# Tuning an antibody against a RelE/StbE toxin

Our target is a bacterial addiction module toxin of the RelE/StbE family: MEVAFSKSFKKEFSKRIKSTPSEKEFWTKLEIFIADPFHQLLKTHKLSGKLKGLWSFSVEYDVRVIFYITKDKPKKAVFVDIGTHHEVY

We start from this antibody Fv, numbered sequentially along each chain: VH: EVQLVQSGPEVKKPGASIKVSCRASGYTFTDYGITWVRQAPGQGLEWMGWIRPVDGYDNSAQKFQGRVTMTTDTSTSTAYMEVRSLRSDDTAVYYCARGDGGGGNSGRLDYWGQGTLVTVSS VL: DIVMTQSPLSLPVTLGQPASISCRSSRGLKKVAGKLPLNWFQQRPGQSPRRLIHNASNRASGVPDRFSGSGSRTDFTLKISRVEAEDVGVYYCMQDYSETGTFGQGTKVEIK

This is the structural model for those sequences.
């Protein structure tokens, strides 16, 4: 899976994740995601309601990445938000 | 007791479409992906694509993109694979196989259907 | 796409003797969450394929211990320590490293 970081993702990553213990876990989960975005450890799922059309995967217990998948060939995942459950939902 | 039971053999003319069904039983259908594999007569296995019943996400080999549609019906625990614009070189046995639990890619393919022979001839 | 190349494509063996099948990938297969994304399948004449090996070396349930897998990165091997009559068929390696899997061409094992 090809991955791109949106401007909004970079902003929230710098604010919420950079230089915290979650940063190391994010890079670990990103490796898994690139190989298999639906790996069991990621708990990837579609979102509903206001976030319909977006997906979520778990970095760790309370930290998730919000993304969408493009219709391009090959498909790309675009990361748009990261943070705790309350921060991103 | 996991079983994947496929629809019966079919004969089609070039330009037609075929929709093969794969009914799953013995497990929670939405917990596992379904992969489609074909085998032309006397040839090897060819990976076609996979679909997640839980959310409908699918992907296919580049060769099949644009001609193959995969769907599921969770109410009947059934996966479907449709090939459009059939050619004589689409003559093959088509298999469904269960992927790894919750898995995104083809997975480990631990259970296989019996195969569906599709013959494309004029 | 990751190309999987098997050798030999035809393998006549004497009953009770060892057999060895090679599988090479066009890209290095790295572990994903501690698991090598390489699988082996057996297809007996007239039957659907069945899984033999996953994670490059783990036997699937019900697979006899005369089957073993090994290897890493680009080079993988399936071995049968003592070939039995029921082992006749075609053997395939398959990568699940990328989102789209690929099979090797197959190796036909026959009793000579």
């Amino acid at each position: 899976m090809e991955v791109a970081f949106s401007k909004s993702f970079k902003k929230e990553f710098s604010k919420r994740i950079k230089s915290t213990p979650s940063e190391k876990e994010f890079w670990t989960k990103l490796e898994i995601f690139i190989a298999d975005p639906f790996h069991q450890l990621l708990k990837t799922h579609k979102l509903s309601g206001k976030l319909k059309g977006l997906w979520s995967f778990s970095v760790e217990y309370d930290v998730r990445v919000i993304f969408y998948i493009t219709k391009d060939k090959p498909k790309k995942a675009v990361f748009v938000d990261i943070g705790t459950h309350h921060e991103v939902y | 007791e996991v079983q994947l039971v496929q629809s019966g053999p079919e004969v089609k003319k070039p330009g037609a479409s075929i929709k093969v069904s794969c009914r799953a039983s013995g497990y929670t259908f939405t917990d596992y992906g379904i992969t489609w594999v074909r085998q032309a007569p006397g040839q090897g296995l060819e990976w076609m694509g996979w679909i997640r019943p839980v959310d409908g996400y699918d992907n296919s080999a580049q060769k099949f993109q644009g001609r193959v549609t995969m769907t599921t019906d969770t109410s009947t625990s059934t996966a479907y694979m449709e090939v459009r614009s059939l050619r004589s070189d689409d003559t093959a046995v088509y298999y469904c196989a269960r992927g790894d639990g919750g898995g995104g890619n083809s997975g480990r393919l631990d259970y296989w259907g019996q195969g569906t022979l599709v013959t494309v001839s004029s | 796409d990751i190309v999987m190349t098997q050798s030999p494509l035809s393998l006549p063996v004497t009953l009770g003797q060892p057999a060895s099948i090679s599988c090479r990938s066009s890209r290095g297969l790295k572990k994903v969450a501690g698991k090598l994304p390489l699988n082996w399948f057996q297809q007996r004449p007239g039957q659907s394929p069945r899984r033999l090996i996953h994670n490059a070396s783990n036997r699937a349930s019900g697979v006899p211990d005369r089957f073993s897998g090994s290897g890493s990165r680009t080079d993988f091997t399936l071995k049968i320590s003592r070939v039995e009559a029921e082992d006749v068929g075609v053997y395939y390696c398959m990568q699940d490293y990328s989102e789209t899997g690929t099979f090797g061409q197959g190796t036909k094992v026959e009793i000579k």

Every structure and binding verdict here comes from computation, with no experiment behind it.

## CDR-H3 and CDR-L1

Our first mutant combines H:G104S with L:K31S, and it is expected to enhance affinity. H: and L: mark the heavy and light chains, and target residues have no prefix.

In CDR-H3, H:G104 hydrogen-bonds to D36 through its backbone. Serine also bonds to D36, and it brings a small hydroxyl group well suited to a carboxylate. Neither L:K31 nor L:S31 makes steady contact. Elsewhere, H:N59 settles against K75, and L:K30 gains packing and a salt bridge with E31, while H:D55 loses its backbone bond to K46 and L:V32 leaves A35. We can't divide the credit, and both mutations enter the baseline, our best design so far.

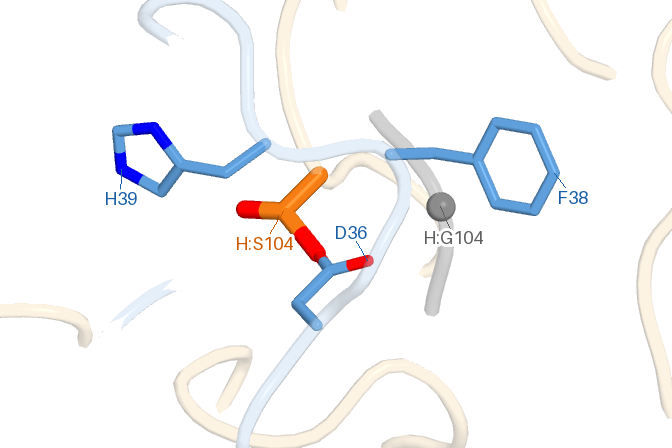
H:G104S is shown with the old residue in gray, the new one in orange and the target's D36, F38 and H39 in blue. In every panel, a dashed line is a polar contact in that particular model; the discussion ignores those that don't recur across predictions.

Now take H:N105D with L:K35Q, a pair predicted to be strongly deleterious. In the baseline, H:N105 only grazes D36, and L:K35 only grazes Q40. The mutant can't be placed reliably on the target. Perhaps the new aspartate repels D36, but the two mutations aren't separated here.

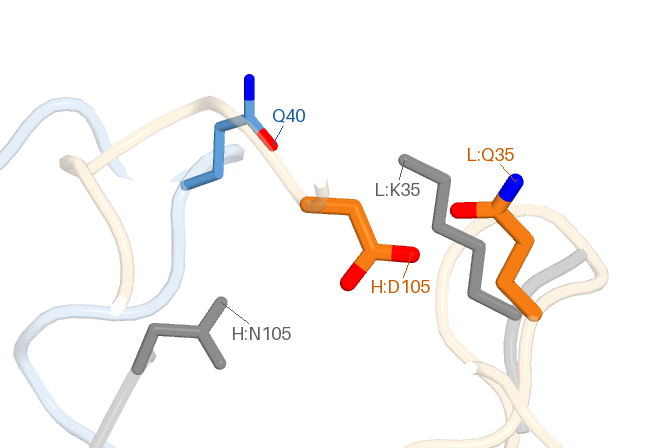
H:N105D and L:K35Q are overlaid on the baseline pose, with target Q40.

## CDR-H2 and the patch around F38

H:R52D, on its own, is expected to reduce affinity sharply. This CDR-H2 arginine lies against F38, and with aspartate no dependable complex emerges. Arginine offers an aromatic ring a long chain and a flat, positive tip. A short, negative side chain probably can't replace either.

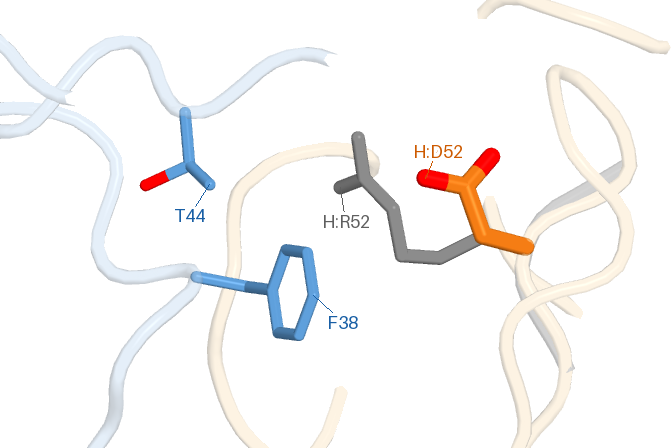
H:R52D is superimposed on the baseline pose beside target F38 and T44.

Combining H:Y57F with H:G102T is predicted to be very harmful. H:Y57 nestles against F38, W55, I69 and K75, and phenylalanine keeps those contacts. H:T102, like the glycine, just brushes F38 and Q40. Farther off, L:E99 gains packing and a hydrogen bond to the backbone of M1, but H:N59 loses K75 and L:K30 loses E31. Those losses may matter, since the contacts at the mutated sites don't explain the result.

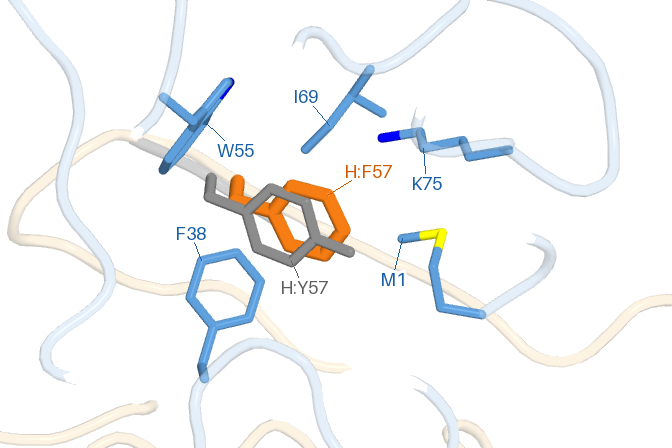
H:Y57F appears among target M1, F38, W55, I69 and K75.

The mutant carrying H:Y57V, H:G102L and H:G103H is expected to be a much weaker binder. It has no trustworthy pose, so we reason from the baseline. Valine is probably too small to cover the tyrosine's largely hydrophobic patch. The glycines make little or no contact, but replacing them could restrict the shape of CDR-H3.

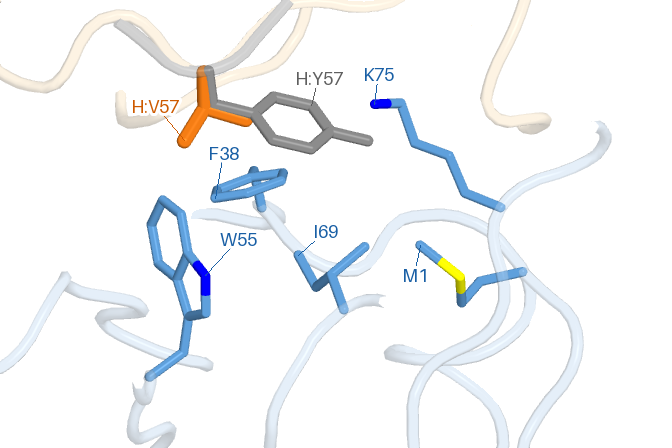
H:Y57V is laid over the baseline pose, with target M1, F38, W55, I69 and K75.

Pair H:Y57V with L:S98H instead, and the change is predicted to be severely deleterious. L:S98, in CDR-L3, only skims A35 and D36, and the mutant's placement is again uncertain. The glycines are intact this time, so suspicion falls on the shared loss of the tyrosine ring, although histidine could contribute.

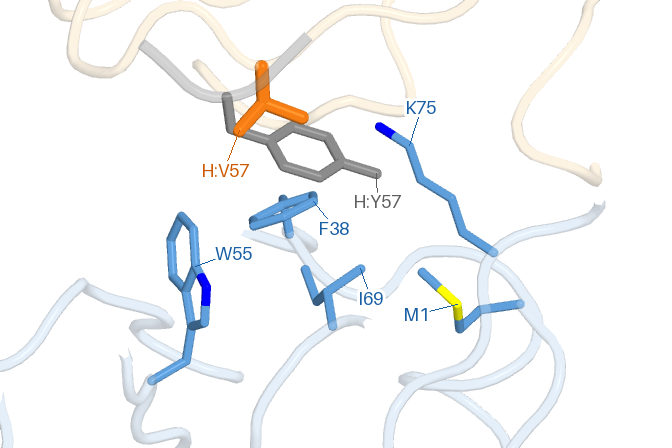
H:Y57V is seen with target M1, F38, W55, I69 and K75.

## Loops along the rim

H:G103T together with H:N105D is expected to reduce affinity greatly. Threonine reaches lightly toward Q40, where glycine had no steady contact, and the aspartate gives up asparagine's faint touch on D36. Packing also disappears between H:D55 and K46, and between L:K30 and E31. Both mutants containing H:N105D fare badly, which suggests that an acid is unwelcome near D36.

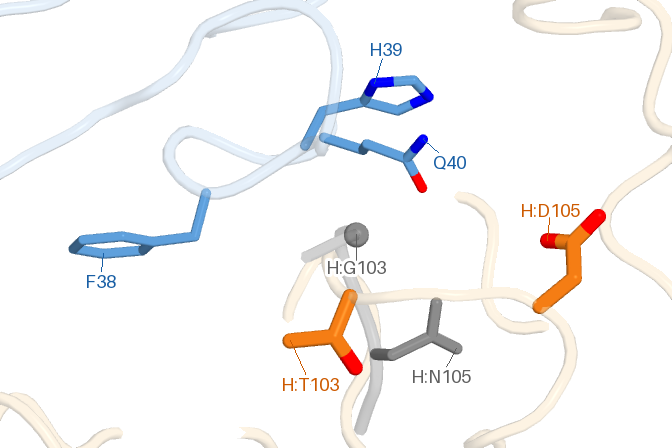
H:G103T and H:N105D are drawn with target F38, H39 and Q40.

Next come H:D58E, H:N59K and L:S98A, jointly predicted to be highly harmful. In the baseline, H:N59 rests on K75, H:D58 grazes that same lysine, and L:S98 lies at the edge of A35 and D36. No reliable pose shows us the new contacts. Repulsion between H:K59 and K75 is one plausible cause.

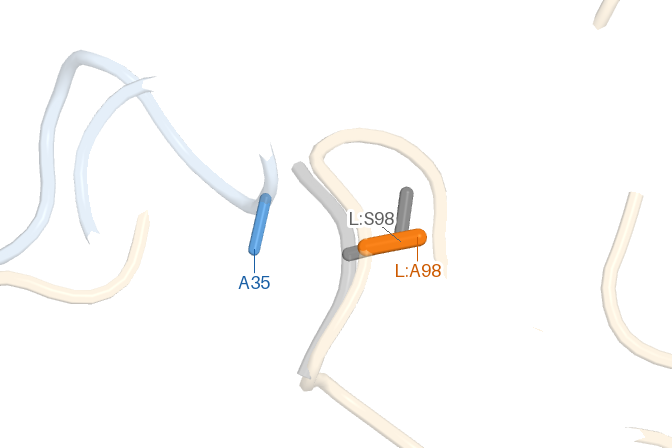
L:S98A is overlaid on the baseline pose near target A35.

With H:D55Q alone, we expect a far weaker binder. The aspartate sits against K46 and W55, whereas the glutamine mutant finds no convincing fit. Glutamine is longer and uncharged, so we can infer that a compact acid suits this spot beside a lysine, even without a modelled salt bridge.

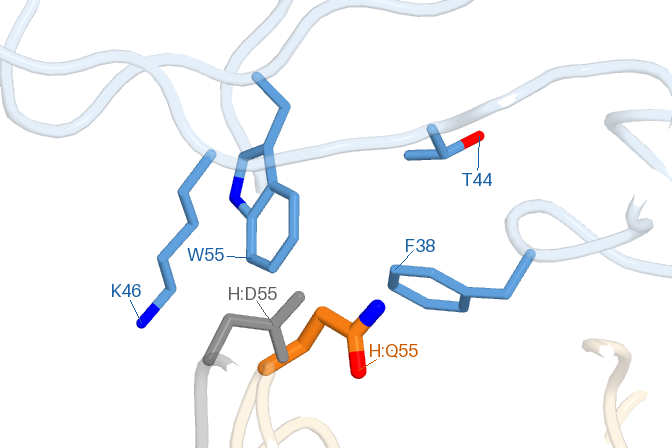
H:D55Q is shown beside target F38, T44, K46 and W55.

The combination of H:D55Y, L:V32Y and L:Y97H is predicted to be strongly deleterious. Each replaces a packing residue: H:D55 meets K46 and W55, L:V32 meets I32 and H39, and L:Y97 meets A35. The new tyrosines may crowd sites that held small side chains, but the complex is too uncertain to tell.

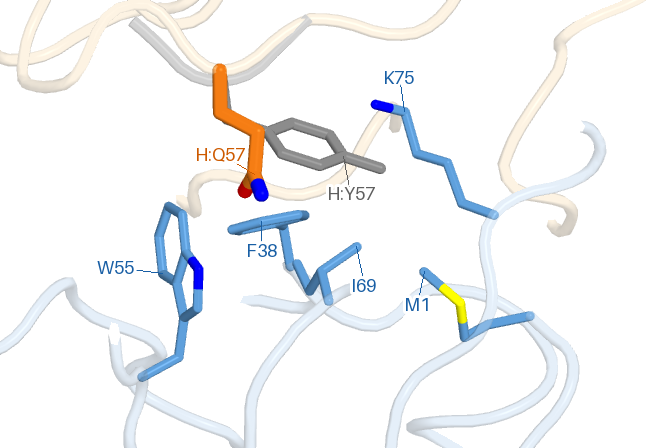
H:Y57Q is superimposed on the baseline pose among target M1, F38, W55, I69 and K75.



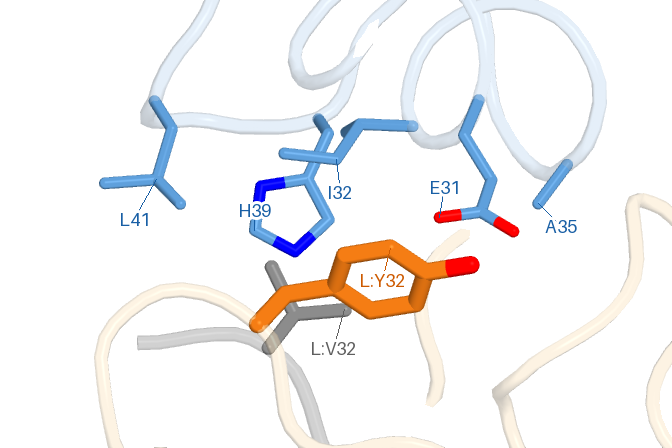
L:V32Y appears with target E31, I32, A35, H39 and L41.

Just ahead of that mutant in the series, and built on the same baseline, comes H:Y57Q with H:S104D and L:V32Y, which is expected to reduce affinity steeply. It too lacks a reliable pose. Glutamine removes the ring from the F38 patch, aspartate puts an acid where serine bonds to acidic D36, and tyrosine adds bulk by I32 and H39. Any of these could be responsible.

The single mutation H:G102R is predicted to be neutral. Glycine has only glancing contact with F38 and Q40, and arginine holds no steady contact at all. The loop seems to accommodate a long side chain without gaining from it, so the baseline keeps glycine.

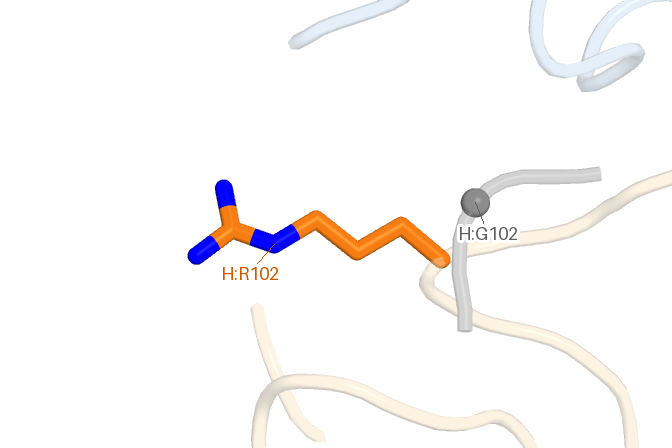
H:G102R is shown with the old binder laid onto the new pose and no target residue close enough to draw.

## CDR-H2 and the light-chain loops

Now consider H:V54K, L:K35Q and L:T100I, together predicted to be beneficial. Heavy position 54 and light position 100 have no steady contact before or after, and L:Q35 drops the lysine's slight touch on Q40. The contacts don't explain the gain. All three mutations join the baseline, and the presence of L:K35Q further implicates H:N105D in their earlier pairing.

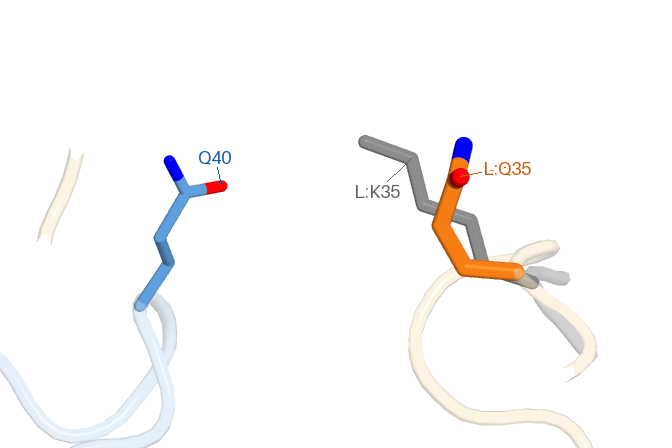
L:K35Q is drawn with target Q40.

H:Y57R by itself is predicted to be very harmful. With the tyrosine gone from F38, W55, I69 and K75, the antibody has no well-defined placement. Here the effect belongs to this position alone. Arginine probably matches the hydrophobic surface poorly, and it brings positive charge toward K75.

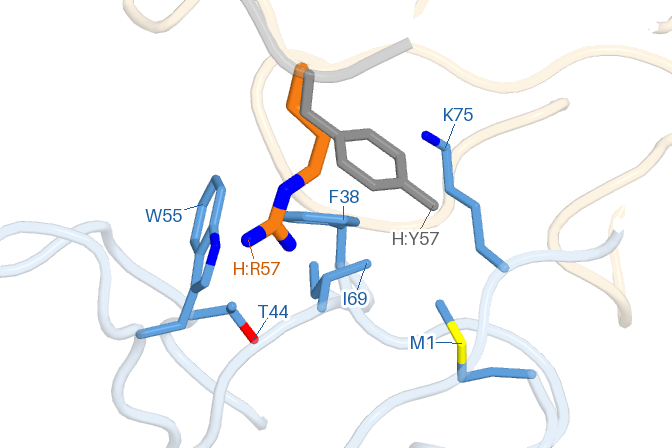
H:Y57R is laid over the baseline pose with target M1, F38, T44, W55, I69 and K75.

Introducing H:R52L, H:N105H and L:K30R is expected to give a much weaker binder. The original residues supply packing on F38, a light touch on D36 and a salt bridge to E31, respectively, and the mutant can't be positioned with confidence. L:R30 keeps its charge, while leucine loses arginine's reach and charge beside F38. That echoes H:R52D, though the other mutations may share the blame.

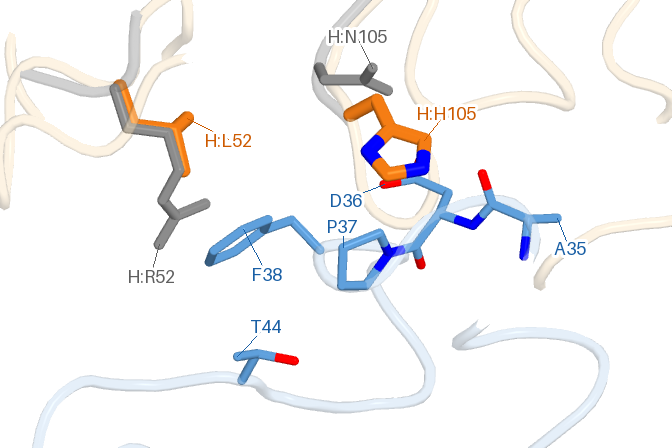
H:N105H and H:R52L are overlaid on the baseline pose with target A35, D36, P37, F38 and T44.

In CDR-L1, L:A33P is expected to enhance affinity. Alanine leans on L41, whereas proline makes no steady contact, and L:K30 stops packing against E31. However, L:Q35 gains a hydrogen bond to H39. Proline restricts the backbone, so it may help indirectly by shaping the loop to present that glutamine. We carry it into the baseline.

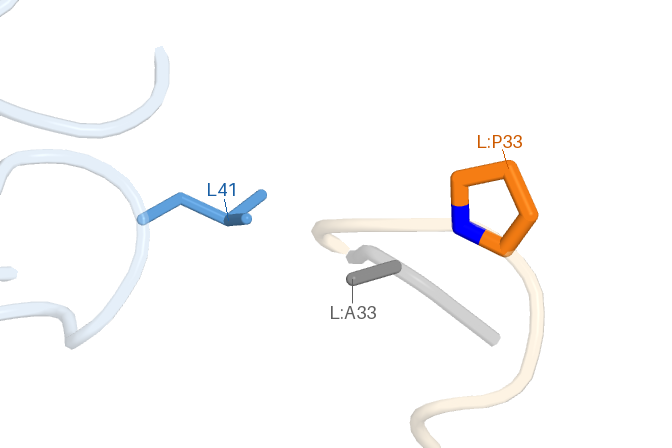
L:A33P is shown near target L41.

H:Y57F paired with H:N59R is predicted to be severely deleterious. Both original residues touch K75, with the tyrosine also covering F38, W55 and I69, and the mutant yields no credible arrangement. Arginine may repel K75, and the tyrosine hydroxyl may matter, but neither mutation is tested alone.

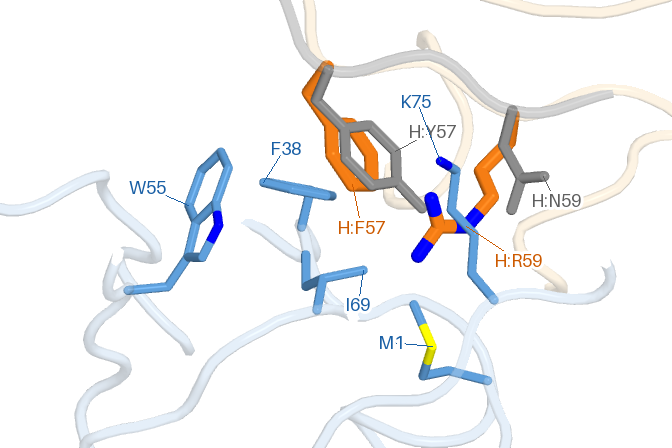
H:Y57F and H:N59R are superimposed on the baseline pose with target M1, F38, W55, I69 and K75.

## The whole interface

Our best design carries H:V54K, H:G104S, L:K31S, L:A33P, L:K35Q and L:T100I, and it is expected to be a much stronger binder than the start: VH: EVQLVQSGPEVKKPGASIKVSCRASGYTFTDYGITWVRQAPGQGLEWMGWIRPKDGYDNSAQKFQGRVTMTTDTSTSTAYMEVRSLRSDDTAVYYCARGDGGGSNSGRLDYWGQGTLVTVSS VL: DIVMTQSPLSLPVTLGQPASISCRSSRGLKSVPGQLPLNWFQQRPGQSPRRLIHNASNRASGVPDRFSGSGSRTDFTLKISRVEAEDVGVYYCMQDYSEIGTFGQGTKVEIK

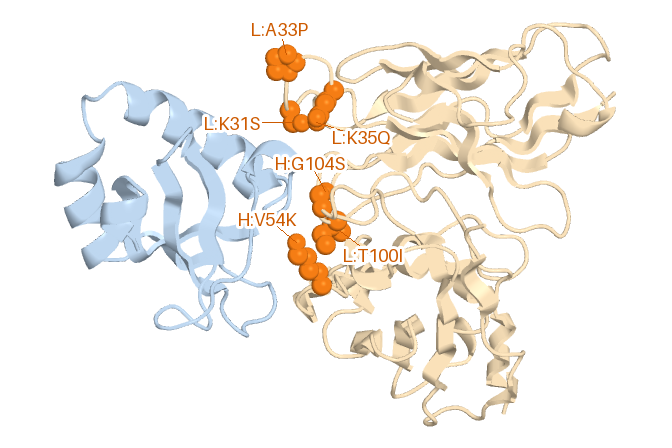
The final complex shows the target in pale blue, the binder in pale orange and side chains that differ from the start as orange spheres.

So what does this target want? The predictions favor a CDR-H2 that covers the patch around F38. That means H:W50 and the long, positive H:R52 against the ring, and a tyrosine at H:Y57 that also spans W55, I69 and K75. Beside them, they favor a short acid, H:D55, near K46 and a neutral amide, H:N59, on K75.

Around that core, the favored design offers D36 a small hydrogen-bonding partner in H:S104. On the light chain, compact L:V32 meets H39 and L41, and polar L:Q35 bonds to H39, perhaps helped by L:P33. Aromatic L:Y97 rests on A35, while L:E99 bonds backbone to backbone with A35 and lies against D36 and P37.

The predictions argue against replacing H:R52, H:D55 or H:Y57. More tentatively, because these mutations come in groups, they disfavor new acids near D36, new positive charges near K75 and a bulky ring in place of L:V32.